# A minibinder against Holliday junction resolvase

Target, Holliday junction resolvase: MTGYASNRFRHNCSAKGCYYETLPDWTWMEKVFPRGIMPTDIDGMVELNSHFLFIEQKRAGVGLESGGQGLAMKRLSKLPGVTVVLFRPALTTPGGYQFLWIRDAKGSGWQDATLADFAVWLDLWCTNALSDSQAA

Starting binder: SMSERVREVFSEEEYREMREHIAELIKELGADPRILLNFVRLYREYVSGESAKDFADLIIDILEELVEEAERQ

Folding the sequences together gives this model.
């Protein structure tokens, strides 16, 4: 039995009984939050030994500077134990990606890399998170 | 060849074990150590916490050595 593509983050909508159809209309929240703020989705978040990795996918050519979500990601990146990485498809290289690190409201600039390179780094991130005795 | 800062935190055995592990991962996953090195160098400048910085410095030392070996071939 095959579901949706295995290369996606976890999601709540399946081929049978879409989860989103059972949710209330949340638009009333903009009347509750000050300054018209609304909740935003988190594309991917991994917790390991009290270390947090936020992974945000962007469309090709789209930068961080747009929207309130970008500001939230910059602020999250100030927290100890929190790593924020953005990724997007490279415009000219099929199967290639670009990655950007955020720290203290600053971005690293977009770096070309493959998913294989990212996967090795992710393993190293996991090793570091697990070795931190102060986080337990 | 560990830098002096890395030697203050990690043993030769830890370096050797991590180096072997990283070399195996690069080979198994088909990663490019030159791209990885740049990736980790940028990460190092944007990570918080002394433990994460120390670990990143260890990995940078290892990747510099692996890149050097690859370029001698």

The structures and outcomes described here were computed rather than measured, and real binding may differ.

## Helices 2 and 3 and their connecting loop

Variant I26→F showed a predicted loss in affinity against the reference, the best design so far, which here was the starting binder. I26, in helix 2, had only grazed the target's V120, and the mutant could not be placed reliably. The ring may have disturbed the binder's own packing.

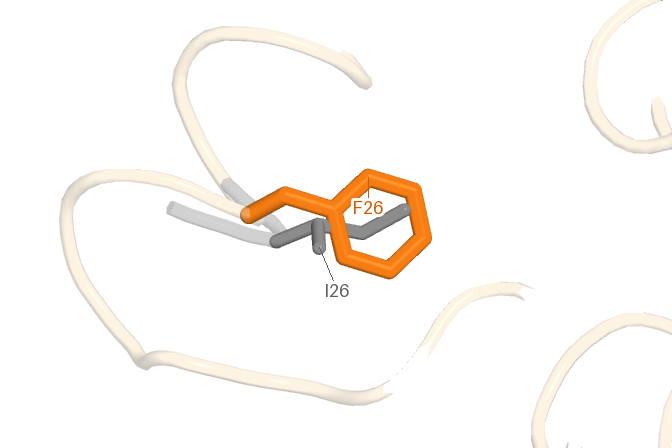
I26→F, with no target residue near enough to draw; close-ups show the old side chain in gray, the new one in orange and target residues in blue. Dashes in these pictures mark polar contacts in a single prediction; a bond that most other predictions lack is treated as absent in the text.

Introducing N38→R into helix 3 left predicted affinity about unchanged. Asparagine had brushed the target's Q111, whereas the longer arginine hydrogen-bonded to the backbone of D112. An exposed bond like this competes with water, which may explain why it added little. N38 was kept.

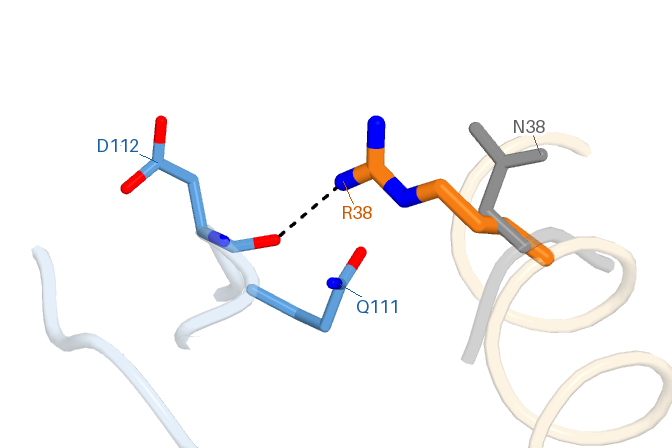
N38→R beside target Q111 and D112.

A31→F yielded a binder expected to grip the target less firmly. The alanine, in the loop between helices 2 and 3, had rested against target D117. Phenylalanine left the binding arrangement uncertain, perhaps because the loop had no room for a ring.

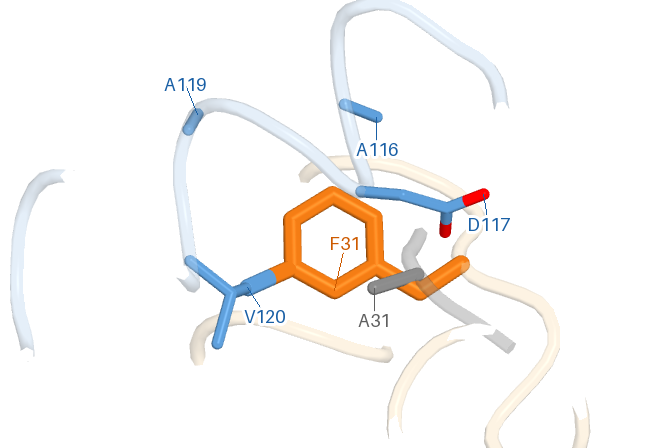
A31→F with target A116, D117, A119 and V120.

## Helix 4 and the flanks of helix 3

With F55→Q in helix 4, the binder was predicted to bind far more readily, and this candidate became the reference. Phenylalanine had lain against target L124, T127 and N128, while glutamine met T127 and S131. An amide plausibly suited these hydroxyl-bearing residues better than a large hydrophobic ring suited this mostly polar stretch.

Contacts shifted elsewhere too. Binder M18 reached target T127, L36 reached D117, and N38 hydrogen-bonded to Q111, while L29, F39 and Y43 each gave up some packing. The gain may therefore have involved a resettling of the whole interface.

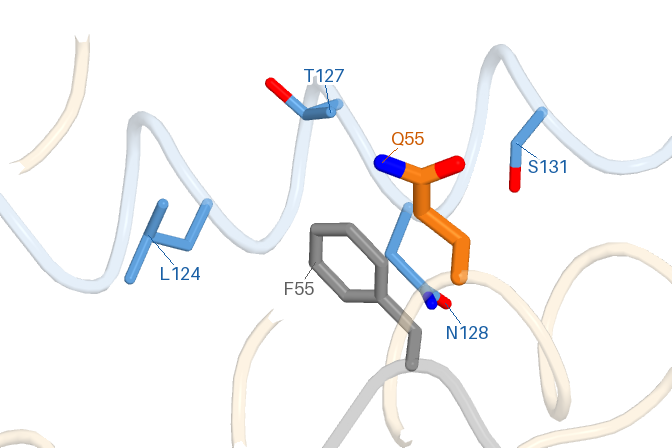
F55→Q with target L124, T127, N128 and S131.

Variant L63→T showed a large loss in predicted affinity. L63, further along helix 4, had made only marginal contact with target L124, yet the mutant gave no dependable model of the complex. Threonine is smaller, more polar and less suited to helices, so it may have weakened the binder's fold.

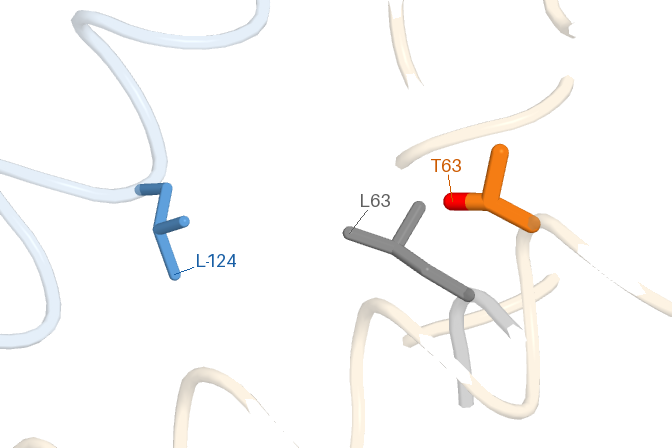
L63→T near target L124.

Introducing S51→F into helix 4 sharply decreased predicted affinity. Serine had touched target D132, and phenylalanine spread across N128, S131 and D132, while binder M18, L36 and L42 each lost a partner. Covering polar groups with a ring that cannot hydrogen-bond to them probably cost more than the extra contact returned.

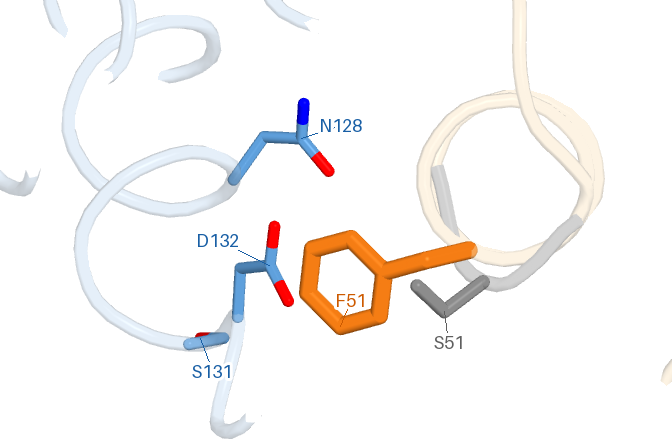
S51→F with target N128, S131 and D132, the old binder laid onto the new pose.

A31→N produced a binder modelled to hold the target far less firmly. In this reference the alanine sat against target V120, and with asparagine no trustworthy pose emerged. Since both a polar amide and a hydrophobic ring had done poorly here, size seemed the likelier problem.

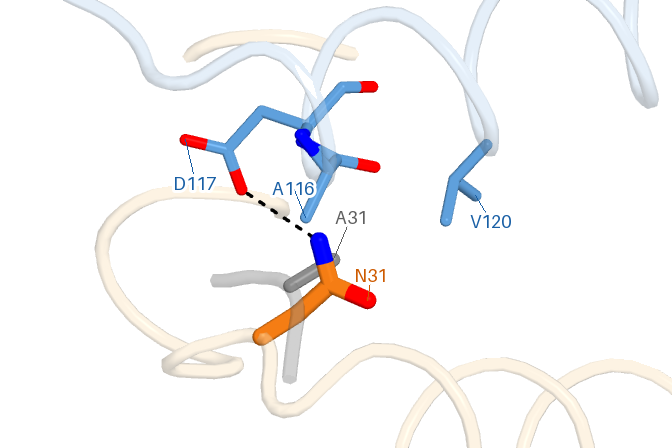
A31→N with target A116, D117 and V120.

Carrying I59→L in helix 4, the binder was expected to bind far less readily. Both side chains leaned on target L124. Binder M18 lost target T127, while L42 gained W101 and Q55 gained N128. These small shifts did not explain so large a drop.

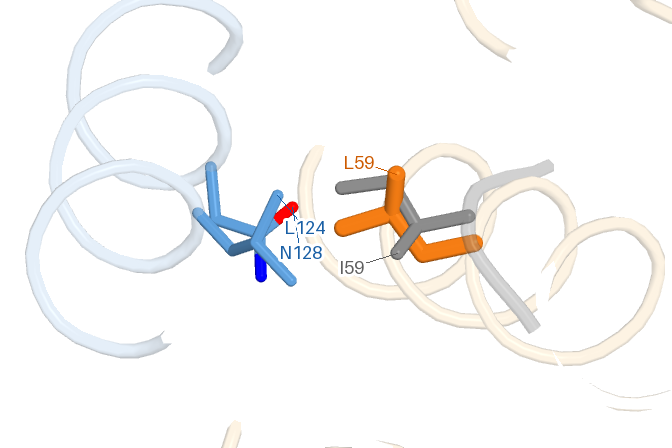
I59→L with target L124 and N128.

Variant I35→H suffered a large predicted loss in affinity. The isoleucine, in helix 3, had nestled against target A113 and D117, and the histidine mutant could not be positioned with confidence. A flat, polar ring was presumably a poor substitute for a branched hydrocarbon beside A113.

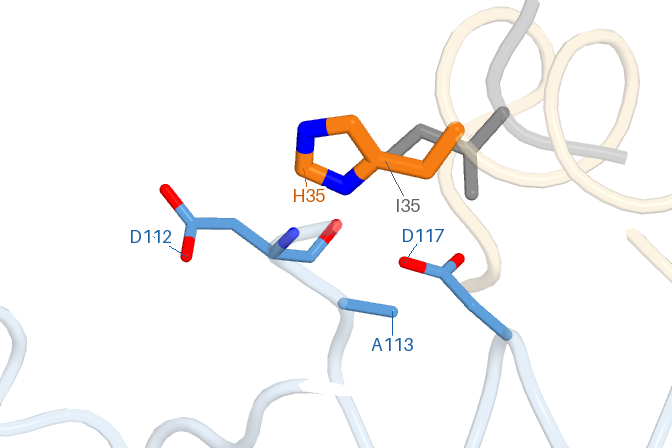
I35→H with target D112, A113 and D117.

Introducing V47→F into the loop after helix 3 greatly lowered predicted affinity. Valine had skimmed target N128, whereas phenylalanine pressed against both H51 and N128. Binder S48 lost target P80 and M18 lost T127, suggesting that the added bulk displaced the loop and shifted the binder.

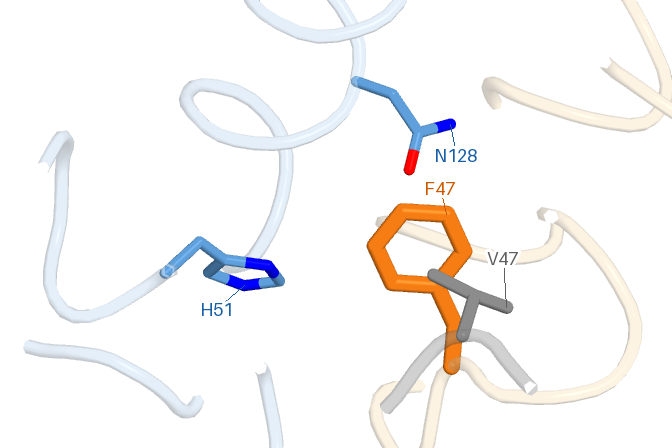
V47→F with target H51 and N128.

## Helix 3 and the surrounding contacts

Y43→W gave a binder predicted to grip more firmly, and it became the reference, with Q55 retained. The tyrosine, in helix 3, had contacted target T83, W121, W125 and N128, and hydrogen-bonded to N128. Tryptophan gave up that bond but kept the packing and extended it to W101. Its broader ring probably filled this tryptophan-lined pocket better. Binder Q55 now hydrogen-bonded to target N128, and F39 gained D117 and F118, although M18 lost T127.

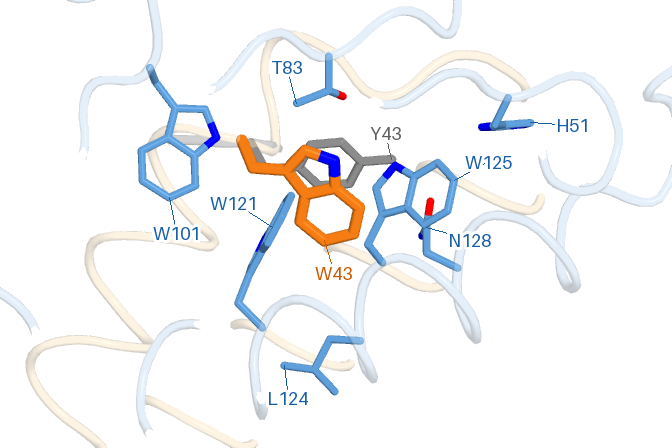
Y43→W among target H51, T83, W101, W121, L124, W125 and N128.

With A31→Y, the binder was expected to bind much less readily. The alanine had again been touching target V120, and tyrosine left the complex without a reliable structure. As with phenylalanine and asparagine, the result suggested a space that tolerated only a small residue.

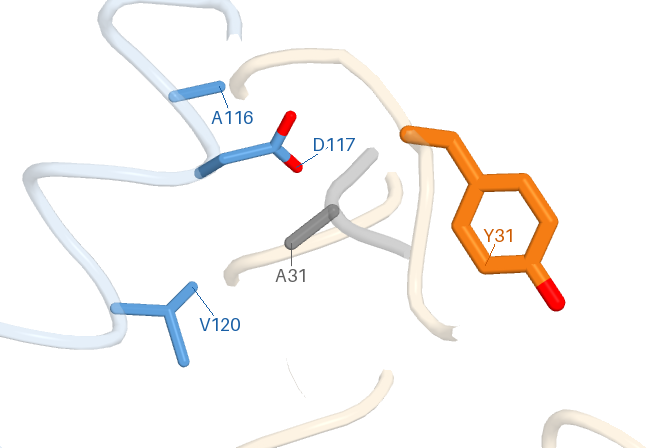
A31→Y with target A116, D117 and V120.

Variant M18→Y showed essentially no change in computed affinity. Methionine, in helix 2, had been just within reach of target T127, and tyrosine made fuller contact with it. This peripheral contact apparently mattered little, so M18 stayed.

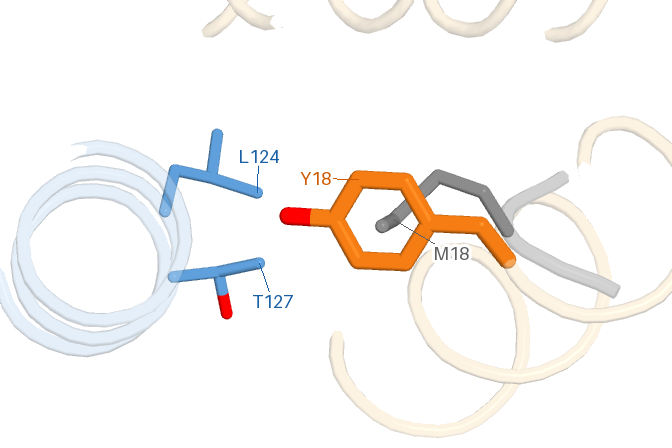
M18→Y with target L124 and T127.

Introducing I59→L again, now alongside W43, left predicted affinity about the same. Leucine kept the contact with target L124, and binder M18 regained T127. The mutation was not adopted. Its earlier steep loss may have depended on the background or reflected variability in the predictions.

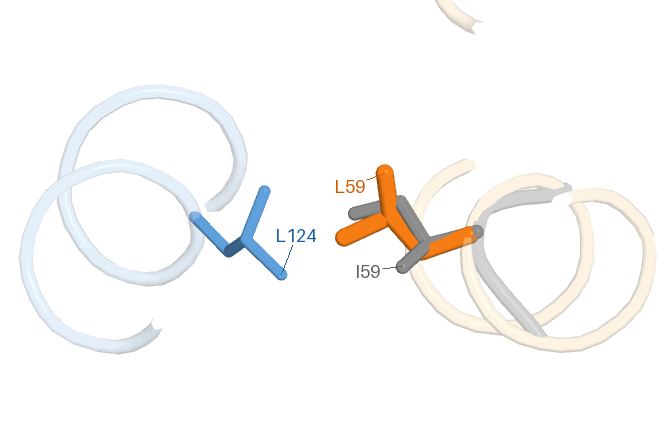
I59→L against target L124.

Y46→H yielded a binder with a weaker predicted grip. The tyrosine, at the end of helix 3, had lain against target S77, T83, W101 and R103 and hydrogen-bonded to the backbone of I102 and R103. Histidine bonded to the backbone of S77 and I102 and still touched R103, but no longer reached T83 or W101. New hydrogen bonds from binder S48 and Q55 apparently could not make up for the smaller ring.

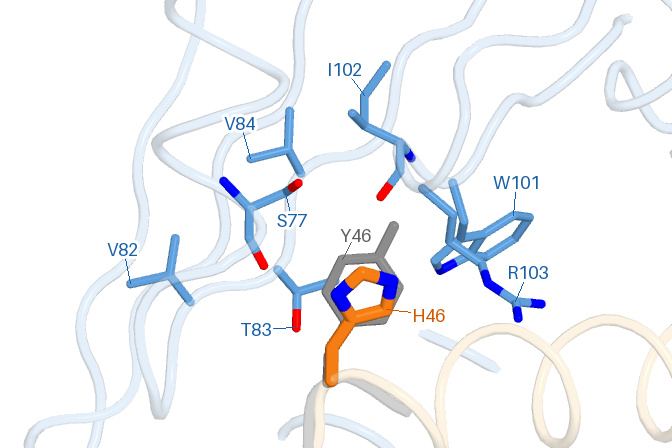
Y46→H with target S77, T83, W101, I102 and R103.

Bearing F39→Y in helix 3, the binder was predicted to bind far less readily. Phenylalanine had been surrounded by target F99, W101, A113, D117, F118 and W121, whereas tyrosine touched only W101 and Q111. Binder W43 also lost target W101, and Y46 lost its bond to the R103 backbone. The added hydroxyl probably could not be buried in this largely hydrophobic pocket and forced the ring out.

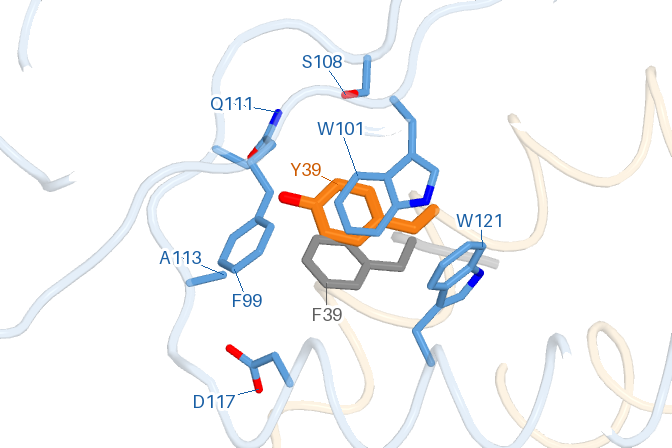
F39→Y with target F99, W101, Q111, A113, D117 and W121.

Variant V47→Y showed a loss in predicted affinity. Where valine had only grazed target N128, tyrosine lay against H51 and hydrogen-bonded to it. However, the binder's S51 lost its bonds to the backbone of target S131 and S133. As with phenylalanine, a ring in this loop seemed to gain a contact at its neighbors' expense.

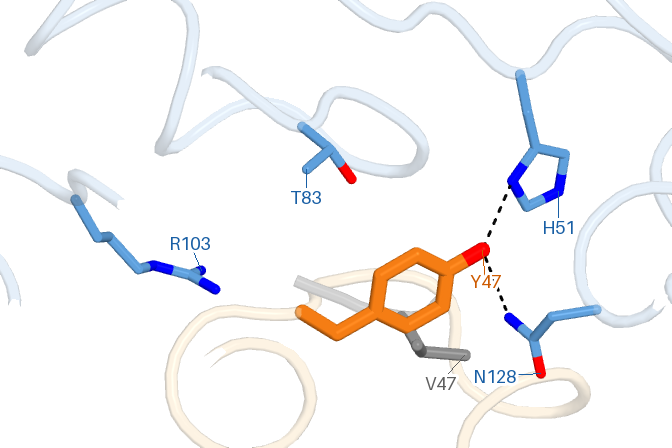
V47→Y with target H51, T83, R103 and N128.

## Helix 4 and the target's C-terminal region

Introducing I59→M made no real difference to predicted affinity, and I59 was kept. Methionine preserved the contact with target L124 and added T127, while binder Q55 traded packing against N128 for hydrogen bonds to S131 and the N128 backbone. With W43 present, position 59 appeared to accept several similarly sized hydrophobic residues.

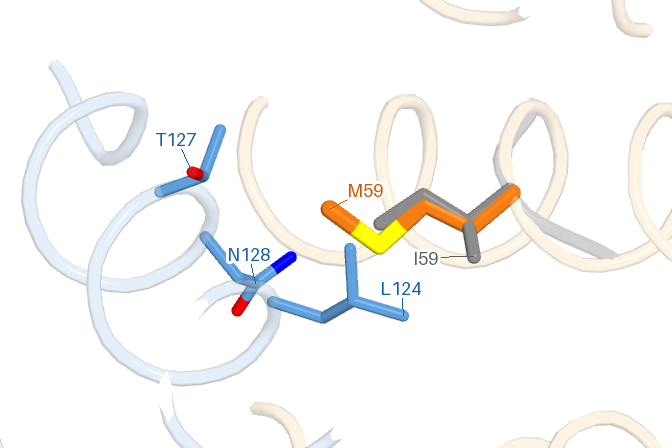
I59→M with target L124, T127 and N128.

A52→Y yielded a binder expected to grip far less firmly. The alanine, early in helix 4, had touched target D132 and hydrogen-bonded through its backbone to N128. Tyrosine kept D132 and reached target H51, but that bond disappeared, as did binder S48's contact with P80 and binder S51's bond to the S131 backbone. The ring likely pried apart a close-fitting polar junction.

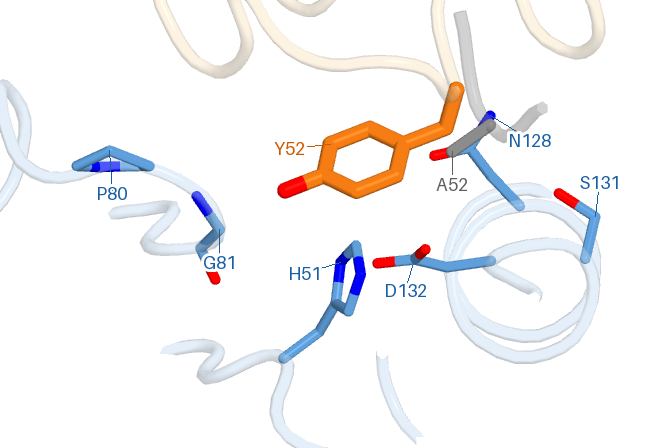
A52→Y with target H51, P80, G81, N128, S131 and D132.

## The interface as a whole

The best design carried F55→Q and Y43→W. It was predicted to bind far better than the starting binder, with a confidently modelled interface.

Final binder: SMSERVREVFSEEEYREMREHIAELIKELGADPRILLNFVRLWREYVSGESAKDQADLIIDILEELVEEAERQ

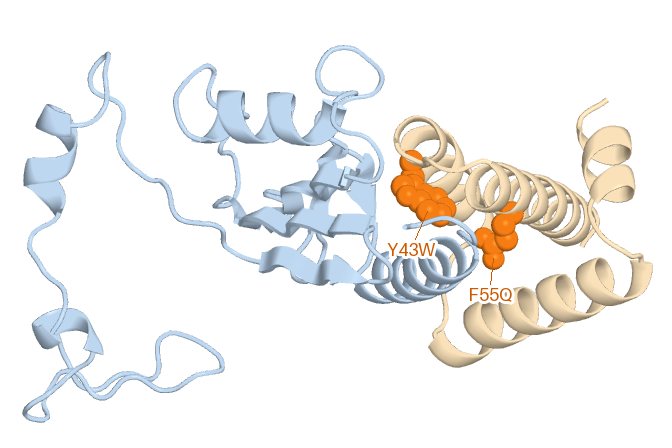
The final complex, with the target in pale blue, the binder in pale orange and the side chains that differ from the start as orange spheres.

The predictions favored an aromatic center on binder helix 3: phenylalanine, without a hydroxyl, at 39 among target F99, W101, F118 and W121; tryptophan at 43 against W101, W121 and W125; and tyrosine at 46, spanning T83 and W101 while bonding to the target backbone. Around it, binder I22, L25, L29, I35, L36 and I59 supplied aliphatic contacts with target A113, V120 and L124, although only I35 and I59 were varied.

Along target T127 to S133, the predictions favored polar or small binder residues: glutamine at 55, serine at 51 and alanine at 52. They disfavored enlarging A31, placing rings at 26, 47, 51 or 52, and making I35 or L63 polar. Extra contacts at binder positions 18, 38 and 59 brought no predicted gain.